Designing a minibinder for a Penicillium PAS fold-3 domain

The target, a PAS fold-3 domain from Penicillium, poses a problem of mixed chemistry. Its site places nonpolar side chains, many of them on strands, beside helices that carry arginines and an aspartate. A binder that covers this surface displaces water from both kinds of group, which is generally favorable for the nonpolar ones and costly for the charged ones.

The target sequence is: MLLTGVAFLNQNDESIMVNRRFRELMTCCSARSFDCWSKPIHPEDYDRVATAYLETSRSKHDLRIEFRTRSQISLWRVLMLAPLDDIDLHRLSLSGGGFSALLQTLPKRRRLSRCKPKPPEKRKGS

The starting design is a minibinder of 91 residues: MSLLDELAKDAKEFFAEEIKKSKLDVDSIEIYLGEEGDDLVLSALFLDKNGNEIGNIEYDIDKKKIIKSPKSPVLPRNAKKFRKYFKEDLQ

Backbone model:
């Protein structure tokens, strides 16, 4: 939990409670909506994450999605959403639904063996 | 297991230890999710067998440690009760 951002969201994608780490990971955000806390998402990943988030919000199913940040050193993060069950919704006084959210920065990889250089393409015509 | 279940489980051992140290005759605790400044905390309200509020401690979720409160039992801001443990559940 020490390095994990935690949020509880209502059905309108507004965060009703967050921990300090979640605020830190959302760098630009005093706002409590997806539009604000999604701003750090890398532009190449944004549509994929936004689409998955909206689909999860409508279907009320779990989501686990990894994405890069837009910083110069594109860090990887994981977002995990789970719908709150009826007991927890009642206890948090959330009518209409809600989610728990976990947000983490993934550790940097020491070796980049997944990033193989493309073989040089060289051809001499005859 | 829900996120609230995980938070309560993580804090449970810390609450049990503090109850033992306190010398208070605690019958049950009520656990609240709440805010202290910008921090998300769990607050445990200690109850005796008659239901009297006899103590309170807080657990900082980020630091994973107890934040002792010397004041009267006071709930954190936006407090929402989400679990209750009887002393049998704590050891």
């Amino acid at each position: 939990m020490l390095l994990t951002g935690v949020a509880f969201l209502n059905q309108n994608d507004e965060s009703i409670m967050v921990n300090r780490r979640f605020r830190e990971l959302m760098t630009c955000c005093s706002a409590r909506s997806f539009d604000c806390w999604s701003k750090p998402i890398h532009p190449e990943d944004y549509d994929r994450v936004a689409t998955a988030y909206l689909e999860t919000s409508r279907s009320k199913h779990d989501l686990r999605i990894e994405f890069r940040t837009r910083s110069q050193i594109s860090l990887w993060r994981v977002l995990m959403l789970a719908p709150l069950d009826d007991i927890d919704l009642h206890r948090l006084s959330l009518s209409g639904g809600g989610f728990s959210a976990l947000l983490q920065t993934l550790p940097k990889r020491r070796r980049l063996s997944r990033c193989k250089p493309k073989p040089p393409e060289k051809r001499k015509g005859s | 297991m829900s996120l609230l279940d995980e938070l309560a489980k993580d804090a449970k051992e810390f609450f049990a230890e503090e109850i033992k140290k306190s010398k208070l005759d605690v019958d049950s605790i009520e656990i609240y999710l709440g805010e202290e400044g910008d921090d998300l905390v769990l607050s445990a309200l200690f109850l005796d067998k008659n239901g009297n509020e006899i103590g309170n401690i807080e657990y900082d979720i980020d630091k994973k440690k107890i934040i002792k409160s010397p004041k009267s039992p006071v709930l954190p801001r936006n407090a929402k009760k989400f679990r209750k443990y009887f002393k049998e559940d704590l050891q």

All structures and binding outcomes described here come from a structure prediction model, and none has been measured. Each mutant carries one substitution and is compared with the template, meaning the best design so far, which at first is the starting design.

What does L33M do in the binder's first strand? Result: predicted affinity decreases. In the template, L33 rests against target F8 and M17, both on strands, whereas the mutant cannot be placed on the target with confidence. Methionine is also nonpolar, but it is unbranched and more flexible, so it may fill this spot less snugly. The template keeps its leucine.

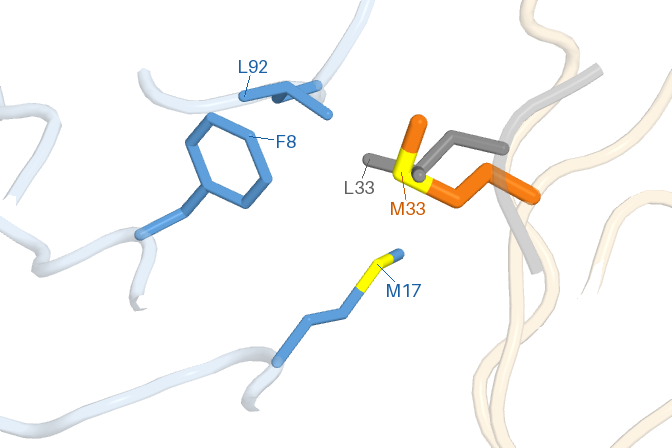
Binder substitution L33M near target F8, M17 and L92, with the old side chain in gray, the new one in orange and target residues in blue. Dashes in these pictures mark polar contacts in a single prediction; only those that persist from model to model count as bonds in the text.

How does L33T fare at the same position? Result: there is a large decrease in predicted affinity. The model no longer finds a reliable bound arrangement. Threonine is shorter than leucine and carries a hydroxyl, so it probably falls short of target F8 and M17 while bringing a polar group into a nonpolar patch.

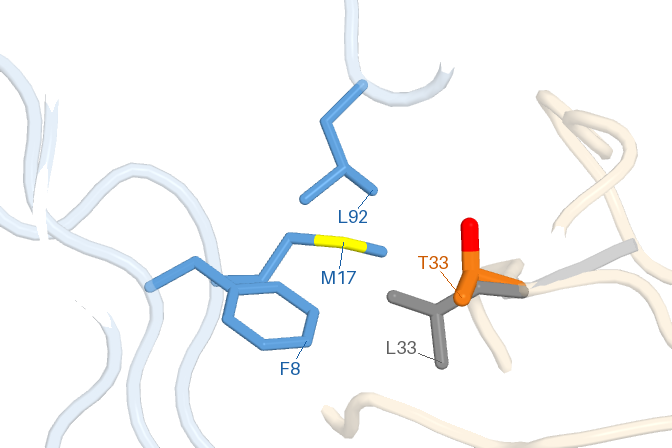
Binder substitution L33T, shown with target F8, M17 and L92.

What happens with K80F, in the binder's fifth strand? Result: predicted affinity decreases sharply. K80 lies against target M17 and L92, presumably using the hydrocarbon part of its side chain. Phenylalanine might seem suited to such neighbors, but the mutant's placement is uncertain. A rigid ring may not fit where a slender lysine can bend and keep its charge in water.

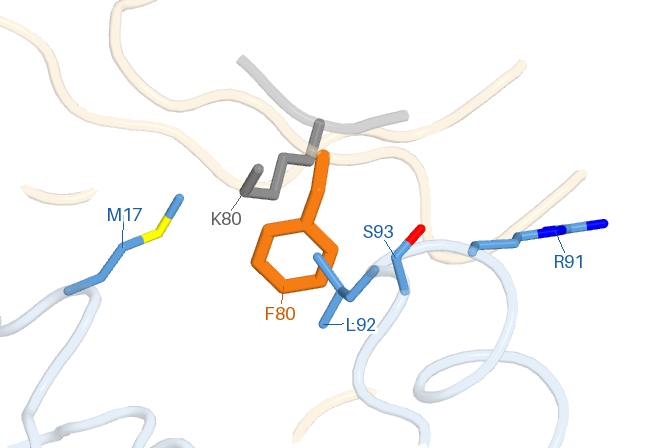
K80F on the binder, with target M17, R91, L92 and S93.

Does K64L, in the fourth strand, change anything? Result: the mutant shows a decrease in predicted affinity. Binder K64 only grazes target L2, and the mutant gives no dependable complex to inspect. So light a contact does not explain the loss, and the lysine stays.

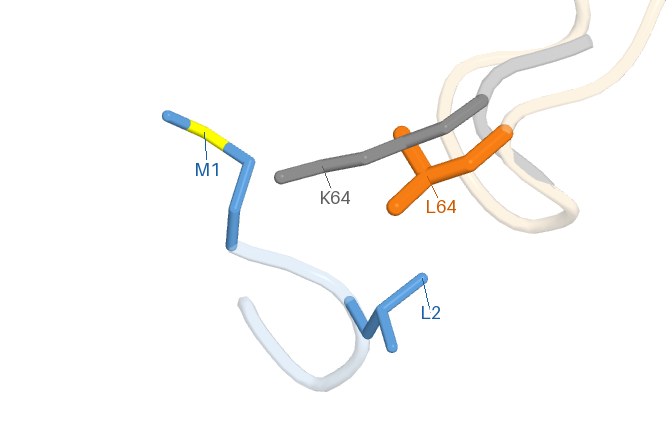
Binder substitution K64L beside target M1 and L2.

What is the effect of L4Y, in the binder's first helix? Result: modelled affinity decreases. L4 nestles against target F8, D88 and L92, spanning a strand and a helix. With tyrosine there, the model cannot settle on how the chains meet. The larger ring and its hydroxyl may be hard to accommodate in that space.

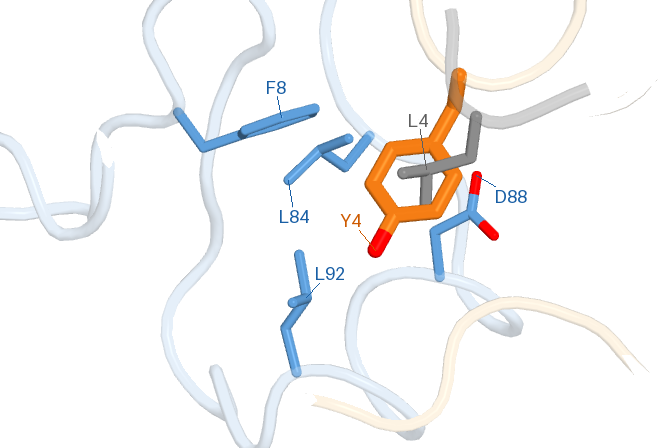
L4Y on the binder, among target F8, L84, D88 and L92.

How does the first strand respond to E35P? Result: predicted affinity decreases by a wide margin. Binder E35 has only glancing contact with target I16, M17 and V18, yet the mutant has no trustworthy bound position. The likely cause is the backbone, since proline lacks an amide hydrogen and restricts the chain's angles. It could distort the strand that also carries binder L33.

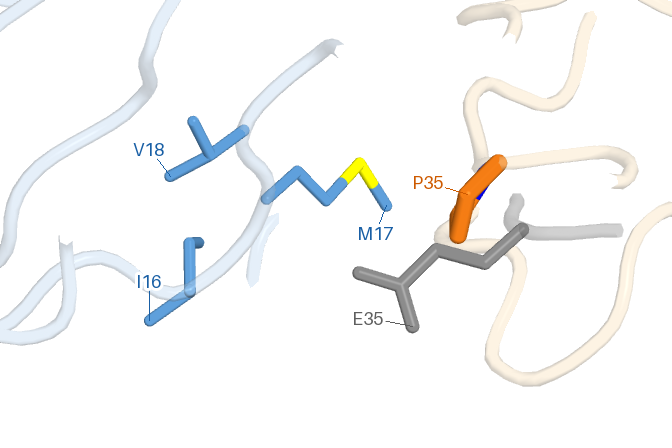
Binder substitution E35P alongside target I16, M17 and V18.

What comes of L7I, in the first helix? Result: predicted affinity is essentially unchanged. Binder L7 brushes target F8, while isoleucine makes no lasting contact. Elsewhere, binder D38 gains a backbone-to-backbone hydrogen bond with target R20, and binder L3 loses touch with target S100. These shifts may offset each other, and the starting design remains the template.

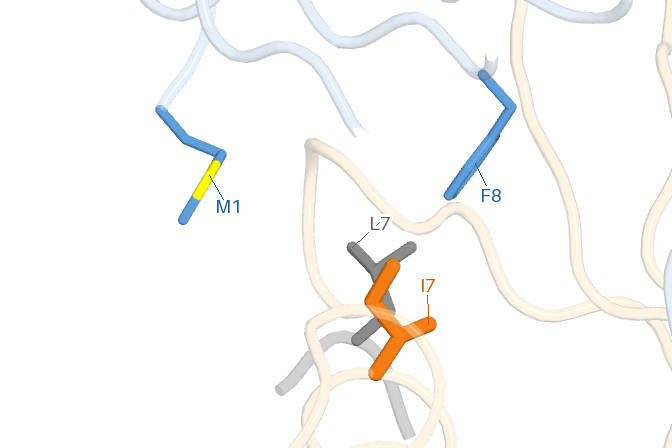
L7I on the binder, shown with target M1 and F8.

What does F82V do in the fifth strand? Result: predicted affinity increases greatly. Valine does what phenylalanine did, lying against target R91 and hydrogen bonding to it through the binder's backbone. The new contact is elsewhere, as binder L4 now also meets R91. A smaller side chain may let the arginine settle closer to the binder's helix, and valine generally suits strands, though the contacts alone hardly account for so large a gain. This mutant becomes the template.

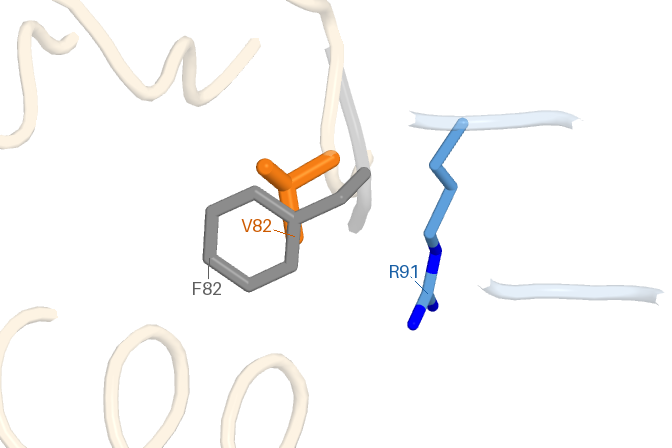
Binder substitution F82V next to target R91.

With V82 in place, how does K80E fare? Result: a steep decrease in predicted affinity follows. In this template binder K80 leans on target L92, and the glutamate mutant cannot be positioned reliably. The substitution reverses the charge and shortens the hydrocarbon stretch. Together with K80F, it suggests that lysine's reach, flexibility or positive charge matters, without showing which.

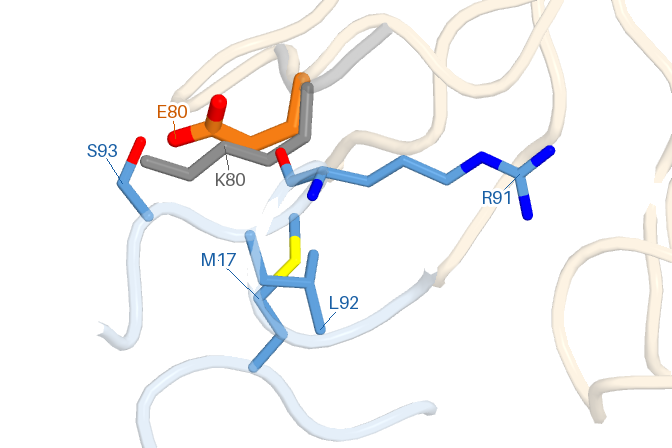
K80E on the binder, with target M17, R91, L92 and S93.

What about L33N, back in the first strand? Result: computed affinity decreases strongly. Leucine's contacts with target F8 and M17 give way to an uncertain complex. Asparagine is close to leucine in size and branching, so its polarity is the likely problem. Its amide would give up water without finding good hydrogen bond partners in those side chains.

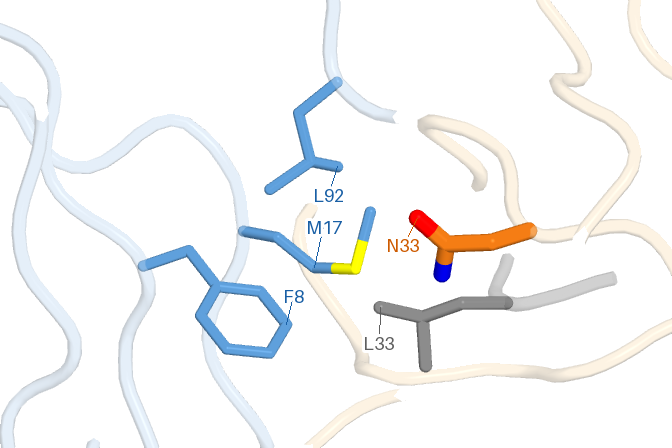
Binder substitution L33N near target F8, M17 and L92.

What follows from D39W, in the second strand? Result: predicted affinity decreases. Binder D39 forms a salt bridge with target R20. Tryptophan still lies against that arginine but cannot pair with its charge, and binder V82 also loses its packing against target R91. Added surface seems a poor exchange for the salt bridge, and the template keeps D39.

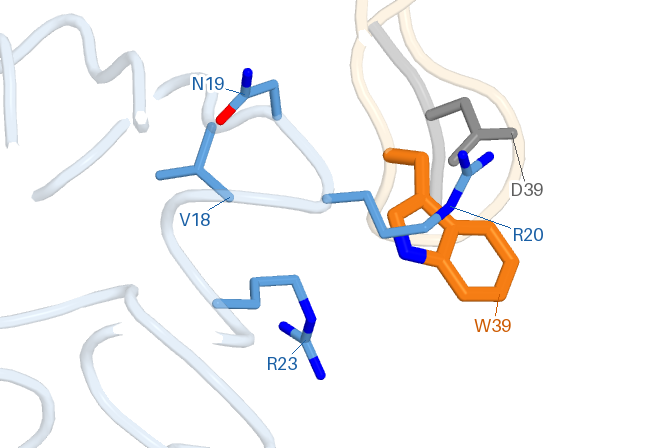
D39W on the binder, shown with target V18, N19, R20 and R23.

How does the first strand take L33F? Result: predicted affinity holds about level. Phenylalanine keeps the contacts with target F8 and M17 and also reaches L92. Binder S2 gains a hydrogen bond to target R91, the backbones of binder L3 and L4 bond to target D88, and binder D5 no longer sits near the like charge of D88. Against this, L3 loses its hold on target S100 and L102. The gains and losses appear to balance, and L33 is retained.

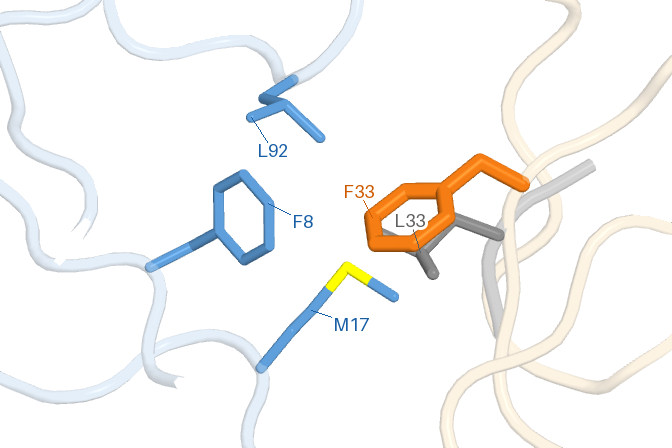
Binder substitution L33F with target F8, M17 and L92.

What is the effect of K63D, in a binder loop? Result: predicted affinity increases. The lysine has no persistent contact with the target, but aspartate forms a salt bridge with target R20. Binder D60 now pairs with R20 too, binder D62 rests against it, and binder D39 gains a salt bridge to target R23. The close approach of binder D5 to target D88 also disappears. Reversing this charge probably helps the whole acidic stretch engage the arginines. K63D joins F82V in the template.

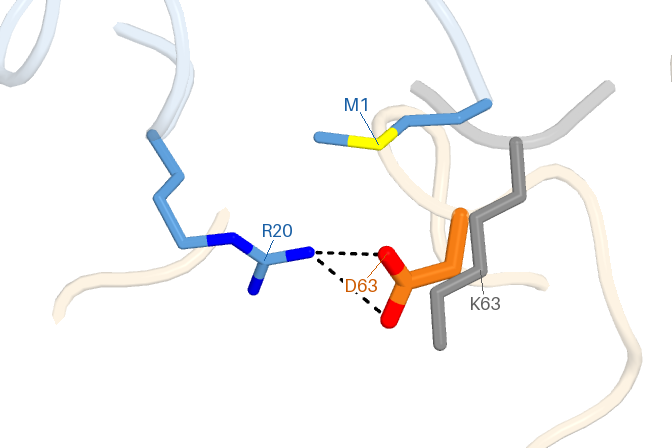
K63D on the binder, near target M1 and R20.

Does A8I, in the first helix, make a difference? Result: there is no appreciable change in predicted affinity. Alanine has no stable contact, and isoleucine only skims target R91. Binder L7 gains packing against target F8, but binder D5 again comes near the like charge of target D88, which may cancel any benefit. The substitution is not carried forward.

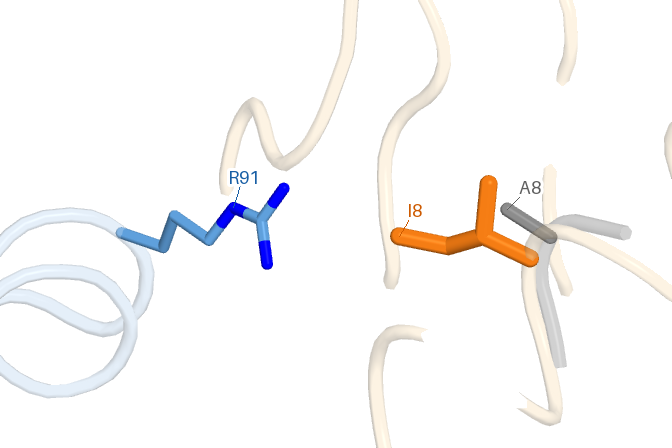
Binder substitution A8I beside target R91.

What happens with D38E, in the loop before the second strand? Result: modelled affinity stays about the same. Glutamate preserves the hydrogen bond from the binder's backbone to target R23 and adds a salt bridge with that arginine. The extra pairing may be worth little because binder D39 already engages R23, or because a longer side chain costs more to hold still. D38 stays.

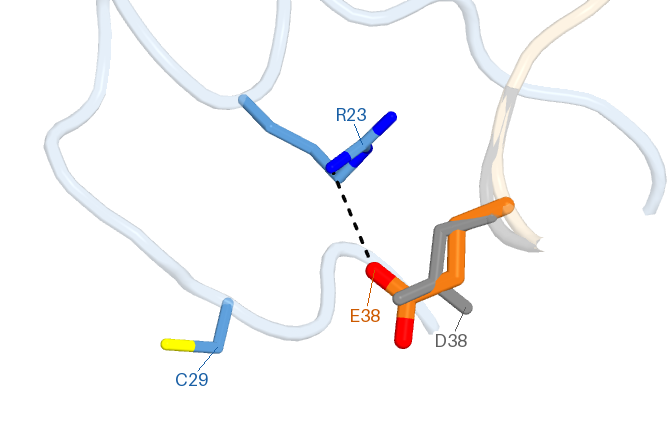
D38E on the binder, with target R23 and C29.

How does L40T fare in the second strand? Result: it brings a decrease in predicted affinity. Binder L40 lies across target M17, V18 and N19. Threonine keeps only the packing against M17, though it adds a hydrogen bond to the backbone of V18, and binder L7 gains contact with target F8. These additions apparently do not replace leucine's broader coverage, and the template is unchanged.

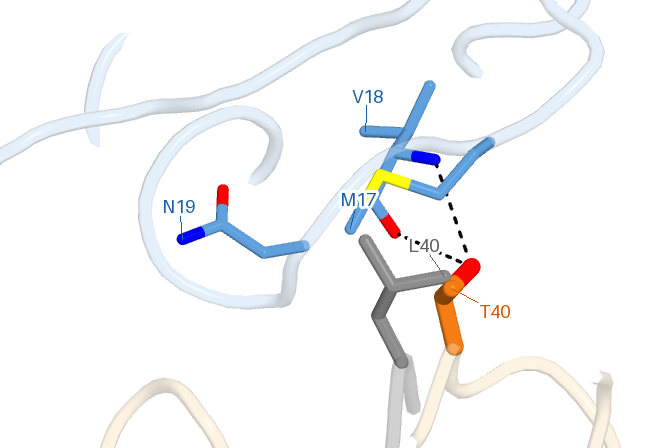
Binder substitution L40T alongside target M17, V18 and N19.

The best design overall carries F82V and K63D. Its predicted affinity is far higher than that of the starting design, and its interface is modelled with confidence.

Its sequence is: MSLLDELAKDAKEFFAEEIKKSKLDVDSIEIYLGEEGDDLVLSALFLDKNGNEIGNIEYDIDDKKIIKSPKSPVLPRNAKKVRKYFKEDLQ

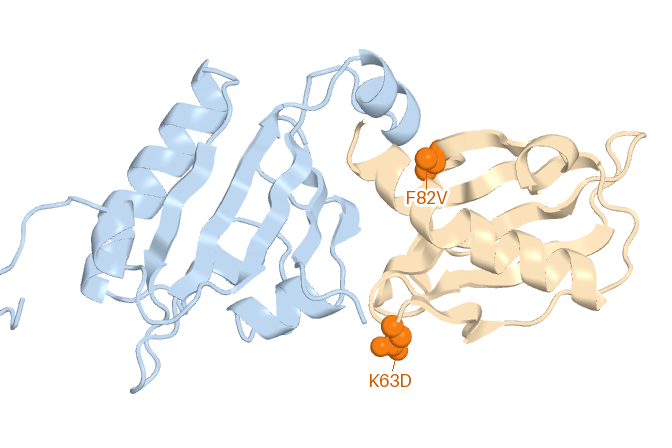
The whole final complex, with the target in pale blue, the binder in pale orange and the side chains changed by F82V and K63D as orange spheres.

The predictions favor a binder that covers the target's nonpolar surface, around F8, M17, L92 and L102, with well-fitted hydrophobic side chains. Binder leucines 3, 4, 33 and 40 do this job. Position 33 accepts leucine or phenylalanine, does less well with methionine and does much worse with threonine or asparagine. Tyrosine at 4 and threonine at 40 are also disfavored.

Opposite target R20 and R23, the predictions favor acidic side chains, supplied by binder D39, D60 and D63, with binder D62 hydrogen bonding to target N19 and the nearby backbone. Trading the charge at 39 for tryptophan lowers predicted affinity, while a further salt bridge from 38 adds no clear benefit. Beside target R91, valine is strongly preferred to phenylalanine at binder position 82, where the backbone supplies the hydrogen bond.

The predictions also favor keeping binder K64 and K80 despite their nonpolar neighbors on the target, and avoiding proline at position 35, where even a residue with little contact appears to matter for the shape of the strand.